# Side-chain replacements in a minibinder against DamX

The surface that the binder covers on DamX, a cell division protein from Pseudomonas fluorescens, is formed by β-strands and their neighbouring loops and helices. It presents aromatic, aliphatic and charged side chains to a helical minibinder of 88 residues.

Target sequence: MTVAKAAGGSWYAGQPTGNYVVQILGTSSESAAQNFVKEQGGEYRYFKKVLNGKPLYVITYGNFANRDAAVSAIKALPAKVQAGKPWPRTVASVQQELATTR

Starting binder sequence: SVLYALERIVRSVIESGNFDVKEFFGAVRGYVQRLADRTKDERERRRYERLAELVQNVADEYEGVDEFKSPEELRRAARALRRIFERQ

Co-folded model of the target and the binder:
Amino acid sequence: MTVAKAAGGSWYAGQPTGNYVVQILGTSSESAAQNFVKEQGGEYRYFKKVLNGKPLYVITYGNFANRDAAVSAIKALPAKVQAGKPWPRTVASVQQELATTR
Amino acid sequence: SVLYALERIVRSVIESGNFDVKEFFGAVRGYVQRLADRTKDERERRRYERLAELVQNVADEYEGVDEFKSPEELRRAARALRRIFERQ
């Protein structure tokens, strides 16, 4: 099992491209993303993308072999997190966003 | 079908006077995600997944903006989404 690396793109680059993560939220504040991940713990991570020269930090949850597993995981999230309408997306789509940061 | 949903959501925003950016893009993306949830054909499901990602790309341009400043700005965002939906 690969040990998760520090926040940023390297963890996502090492995961199967057909896997899914749950996108939780995006924020322009890295400290807000860090606090969220620290407070929630577990399977929360974030990555940085750059949009028109400005950073956006995207928090994701989990690493699922298929979409159904990701959808099911959303239903088990705390109600406060579910209120932000999390959604499943492929690891490939995250990798594409990371590749376009520059 | 997604075009009809987009037009209904735009009309709902204008009629309610609630120009919340996150609610608008969330409603559009939520509709597309529901289609992906219900579609059994893998190719069609992946198409809806890509549409949801593209909707989010437009939404990301509004990061930090709480409300559309005018109906015109809302319509501009909707036109961007329409172009995406028509291309896919």
């Amino acid at each position: 099992m690969t040990v998760a690396k520090a926040a940023g793109g390297s963890w996502y680059a090492g995961q199967p491209t057909g896997n899914y993560v749950v996108q939780i939220l995006g924020t322009s504040s890295e400290s807000a993303a860090q606090n969220f991940v620290k407070e929630q713990g577990g399977e929360y991570r974030y990555f940085k993308k750059v949009l028109n020269g400005k950073p956006l930090y995207v928090i994701t949850y989990g690493n699922f072999a298929n979409r159904d597993a990701a959808v099911s995981a959303i239903k088990a999230l705390p109600a406060k997190v579910q209120a932000g309408k999390p959604w499943p997306r492929t690891v490939a789509s995250v990798q594409q966003e990371l590749a376009t940061t520059r | 079908s997604v075009l009809y949903a987009l037009e209904r959501i735009v009309r709902s925003v204008i009629e309610s006077g609630n120009f919340d950016v996150k609610e608008f893009f969330g409603a559009v993306r939520g509709y597309v995600q529901r289609l992906a949830d219900r579609t059994k054909d893998e190719r069609e499901r992946r198409r809806y997944e890509r549409l949801a990602e593209l909707v989010q790309n437009v939404a990301d341009e509004y990061e930090g903006v709480d409300e559309f400043k005018s109906p015109e700005e809302l319509r501009r965002a909707a036109r961007a989404l329409r172009r995406i939906f028509e291309r896919q």

All structures are generated by modelling, and every effect on binding is a prediction drawn from them, not a measurement. Each variant is built from, and compared with, the working design, meaning the best so far. Replacements always refer to the binder.

## 1. Q56N

Q56N shortens a glutamine in the binder's third helix that lies against target W87. The variant ranks far worse and is set aside. No reliable bound arrangement emerges; the shorter amide may cover the tryptophan less well in these surroundings.

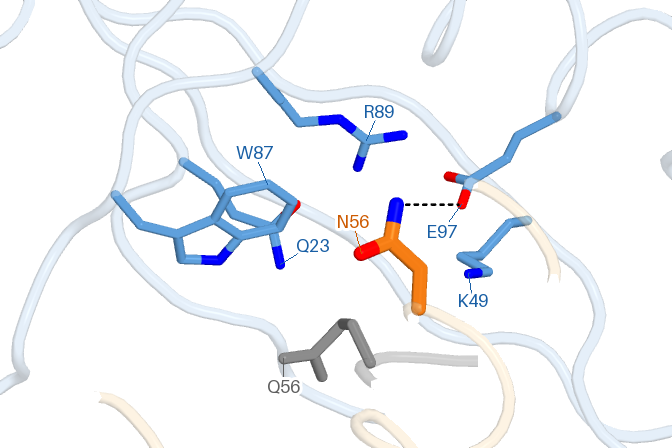
Q56N near target Q23, W87 and R89, with the old side chain gray, the new one orange and target residues blue. The close-ups each come from a single predicted structure, whose polar contacts are dashed; some don't hold up in repeat predictions, and the text doesn't count them.

## 2. Q56N and E63D

Q56N returns alongside E63D, which shortens a loop glutamate that touches target T27 and L56 and hydrogen-bonds to the backbone of S28. The pair is predicted to be very damaging. The binder again lacks a dependable placement, but since Q56N does this alone, little can be learned about the aspartate.

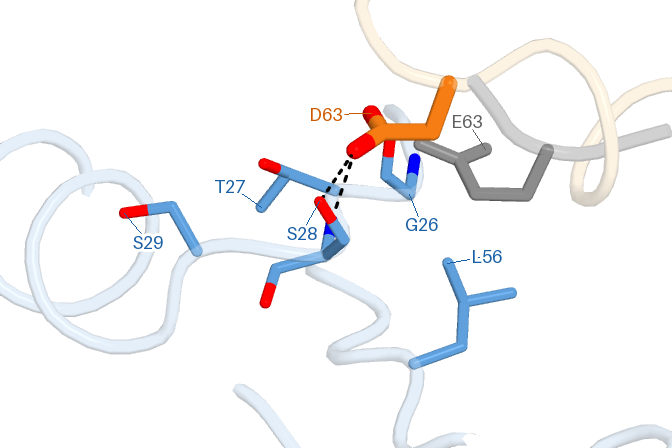
E63D beside target T27, S28 and L56.

## 3. E53L

E53L replaces a third-helix glutamate that rests against target W87 and S93. Predicted affinity is higher, and this becomes the working design. Leucine keeps those contacts and adds target R89. A nonpolar side chain probably suits the indole ring and the arginine's aliphatic stem, and it avoids the cost of partly burying a charge.

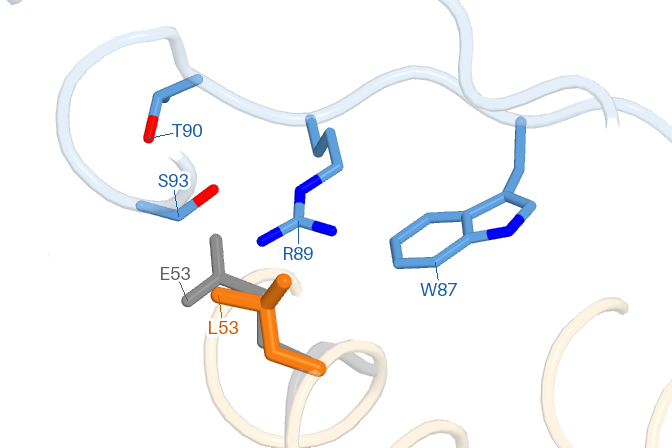
E53L among target W87, R89 and S93.

## 4. Q33F, Q56N and E63V

Binder Q33, in the second helix, hydrogen-bonds to target R67 and touches W87. Q33F is combined with Q56N, also beside W87, and E63V, at the loop facing target T27, S28 and L56. The variant ranks better, and all three replacements are carried forward.

F33 lies against target R67, W87 and P88, while N56 retains the W87 contact. V63 gives up the backbone hydrogen bond but meets target G26, T27 and L56. Elsewhere, binder E23 gains a salt bridge to target K85, and binder E61 a hydrogen bond to target N52. Added nonpolar contact may explain the gain, though no replacement can be credited individually. The cost of Q56N evidently depends on its context.

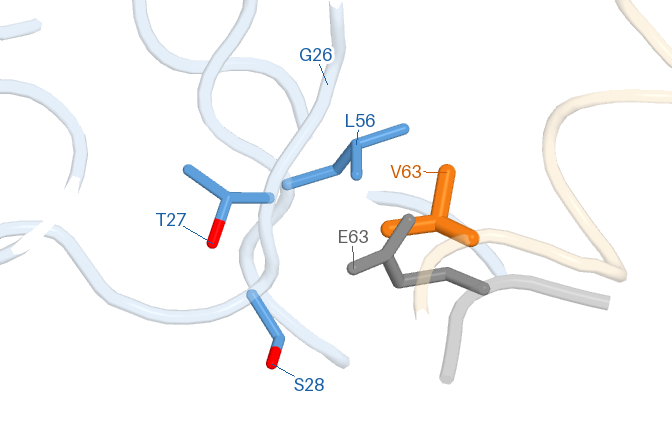
E63V with target G26, T27, S28 and L56.

## 5. F33V, E49H and L53K

F33V and L53K alter two hydrophobic neighbours of target W87. E49H removes a third-helix glutamate that lies against target Y20, hydrogen-bonds to it and forms a salt bridge with R67. Together they are predicted to be severely harmful, and the model cannot place the binder with confidence. A lost ring, a lost acid and a new positive charge near target R89 are all plausible causes.

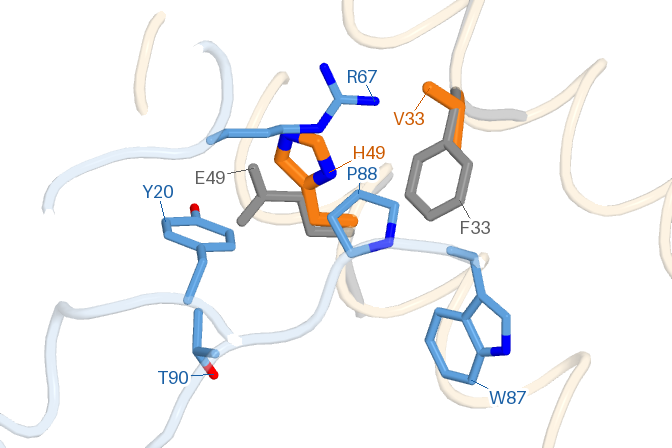
F33V and E49H, laid onto the earlier design's pose, near target Y20, R67, W87 and P88.

## 6. E49Q and L53T

E49Q neutralises the partner of target Y20 and R67, and L53T shrinks the leucine touching W87, R89 and S93. This combination ranks far below the working design, with no trustworthy complex. Glutamine cannot form a salt bridge and threonine offers less nonpolar surface, so either could be responsible.

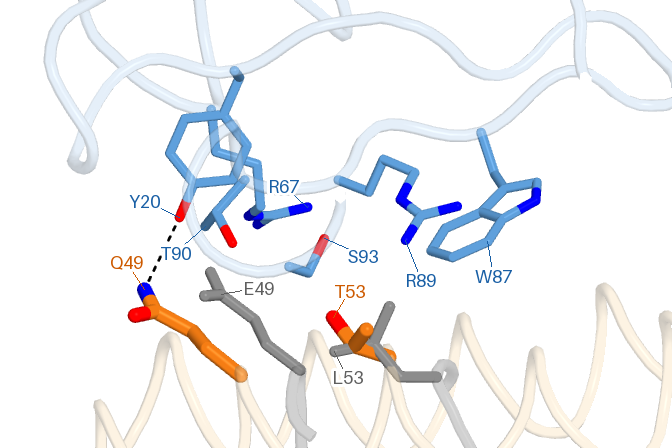
L53T and E49Q with target Y20, R67, W87 and R89.

## 7. E49L and D60E

E49L makes the residue facing target Y20 and R67 hydrophobic. D60E lengthens a third-helix aspartate that pairs with target K49 and touches L56. Predicted affinity is much lower, and the binding mode becomes uncertain. D60E preserves charge, which makes the loss of E49's polar bonds the likelier cause, although the two are not separated.

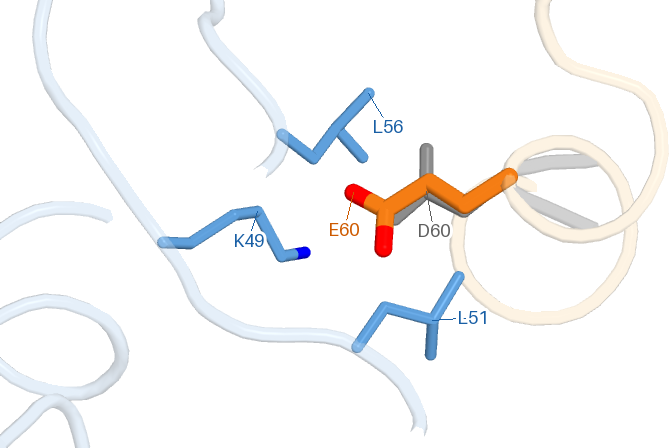
D60E, laid onto the earlier design's pose, beside target K49, L51 and L56.

## 8. K22V and A36V

Two second-helix residues become valine: K22, which touches target G84, and A36, which has no consistent partner. The pair is predicted to be advantageous and enters the working design.

V22 contacts target G84 and K85, and V36 reaches R67. Binder F33 loses its contact with R67, while binder N56 gains a hydrogen bond to target Q23. The valines may fill space at the interface margin, and removing a lysine near target K85 may ease repulsion. Their individual shares are unknown.

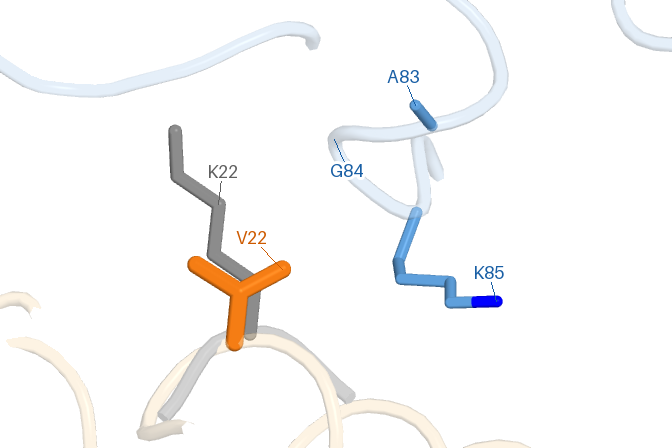
K22V beside target A83, G84 and K85.

## 9. E23D

E23D shortens the second-helix glutamate that forms a salt bridge with target K85. The ranking is essentially unchanged, and E23 stays. Aspartate only grazes the lysine, suggesting that this bridge contributes little.

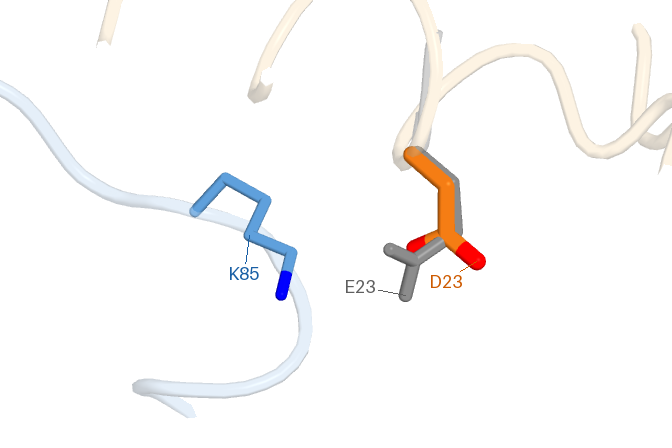
E23D opposite target K85.

## 10. V63T

V63T introduces a hydroxyl into the loop residue touching target G26, T27 and L56. It is predicted to be harmless but no improvement, so valine remains. Threonine loses G26 and keeps the other contacts, probably because its branched shape resembles that of valine.

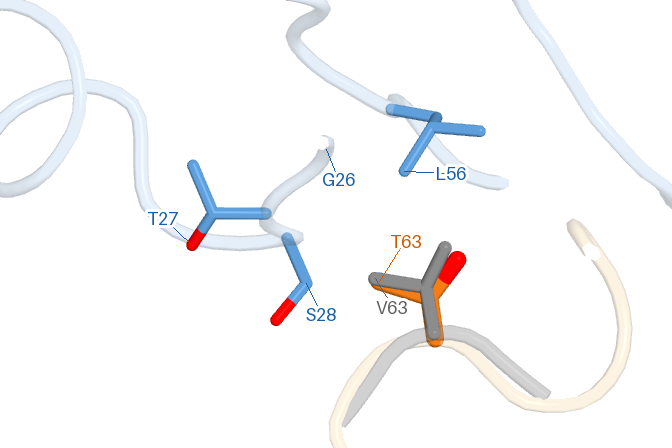
V63T near target G26, T27 and L56.

## 11. N57H

N57H changes a third-helix asparagine that only brushes target E97. Predicted affinity stays about level, and the replacement is not kept. Histidine makes marginal contact with target K49 and E97, consistent with a peripheral position.

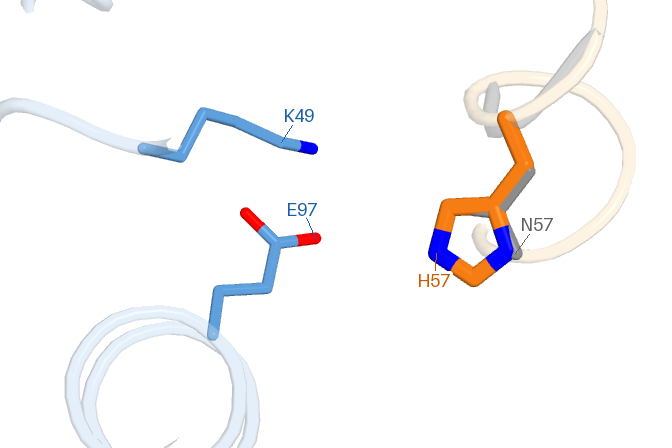
N57H with target K49 and E97.

## 12. E23D, R29N and E61K

E23D, facing target K85, is joined by R29N, which shortens a second-helix arginine lying against W87. E61K reverses the charge of a third-helix residue that touches target L51 and hydrogen-bonds to N52. The variant ranks far worse and yields no convincing pose. Because E23D is tolerated alone, suspicion falls on reduced cover of W87, the charge reversal, or both.

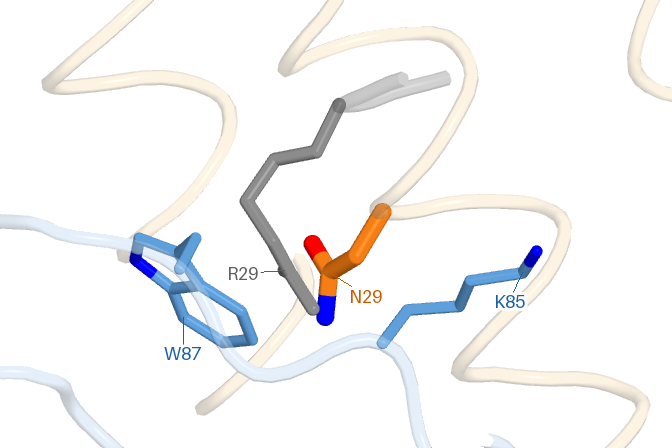
R29N near target K85 and W87.

## 13. F33D

F33D substitutes an acid for the binder ring resting against target W87 and P88. On its own, this is predicted to be highly damaging, leaving the complex poorly defined. Although target R67 is nearby, a short carboxylate is probably ill suited to the nonpolar tryptophan and proline surfaces.

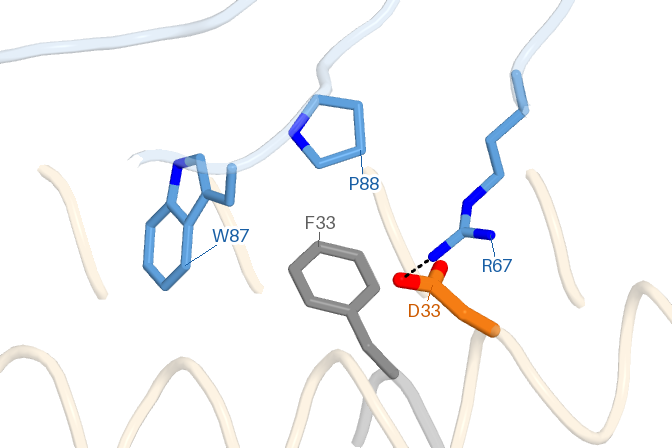
F33D among target R67, W87 and P88.

## 14. E23R and E49K

E23R and E49K reverse the charges of the glutamates paired with target K85 and R67, respectively; E49 also bonds to target Y20. Predicted affinity falls sharply, and no binding geometry is well supported. Both former salt bridges would now bring like charges together, which probably disfavours association.

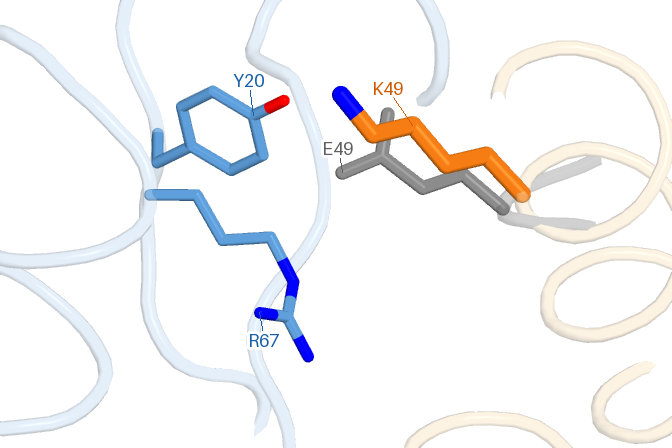
E49K, laid onto the earlier design's pose, near target Y20 and R67.

## 15. L53G

L53G removes the side chain that meets target W87, R89 and S93. The result ranks much worse. Glycine retains only a faint contact with W87, so the loss probably reflects an unfilled space, perhaps compounded by a less stable helix.

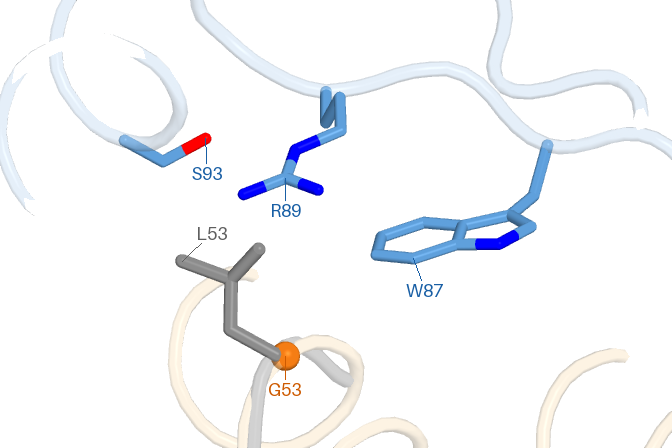
L53G with target W87, R89 and S93.

## 16. V36A and E49S

V36A trims the valine against target R67, while E49S shortens and neutralises the glutamate bonded to R67 and Y20. The pair is predicted to be harmful, though less so than the other variants altering E49. Neither new residue holds a persistent target contact. Weaker engagement of R67 and Y20 is the likely reason, but the contacts do not explain why the penalty is milder.

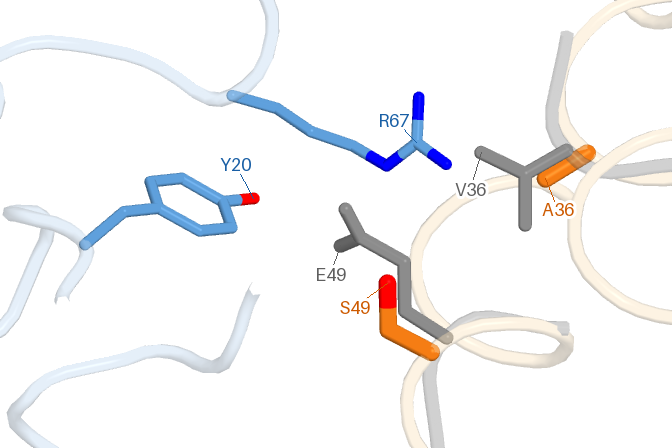
E49S and V36A beside target Y20 and R67.

## 17. E61L

E61L replaces the glutamate that touches target L51 and hydrogen-bonds to N52. It is predicted to be tolerated, without benefit, and is not adopted. Leucine keeps the L51 contact and loses the hydrogen bond, which may be dispensable or offset by nonpolar packing.

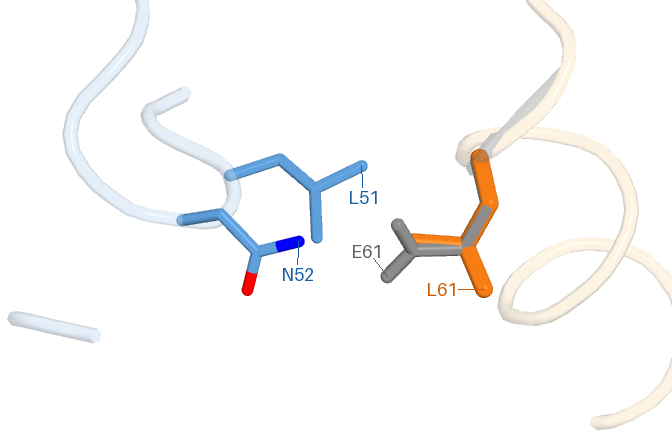
E61L near target L51 and N52.

## What DamX asks of a binder

The best design overall is variant 8, carrying K22V, Q33F, A36V, E53L, Q56N and E63V. It ranks far better than the start, and its interface is predicted with confidence.

Final binder sequence: SVLYALERIVRSVIESGNFDVVEFFGAVRGYVFRLVDRTKDERERRRYERLALLVNNVADEYVGVDEFKSPEELRRAARALRRIFERQ

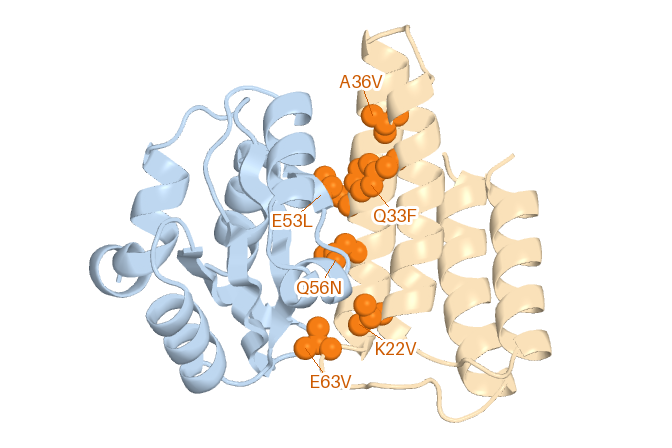
The final complex, with the target pale blue, the binder pale orange and side chains that differ from the start as orange spheres.

The predictions favor a hydrophobic centre around target W87, with leucine at binder position 53 and a large nonpolar residue such as phenylalanine at 33. Binder R29 and N56 flank the same tryptophan, although asparagine at 56 appears acceptable only alongside other replacements.

Around this centre, the models favor acids facing the target's basic residues: binder E49 and D37 at target R67, and binder D60 at target K49. Every variant lacking E49 ranks worse, though each carries another change, and D37 is untested. Valines at binder positions 22, 36 and 63 suit the margins, while positions 23, 57, 61 and 63 each accept an alternative with little predicted effect.

The clearest things to avoid are an acid at binder position 33 and an acid or glycine at 53. Combined replacements also argue against positive charges opposite target R67 and K85.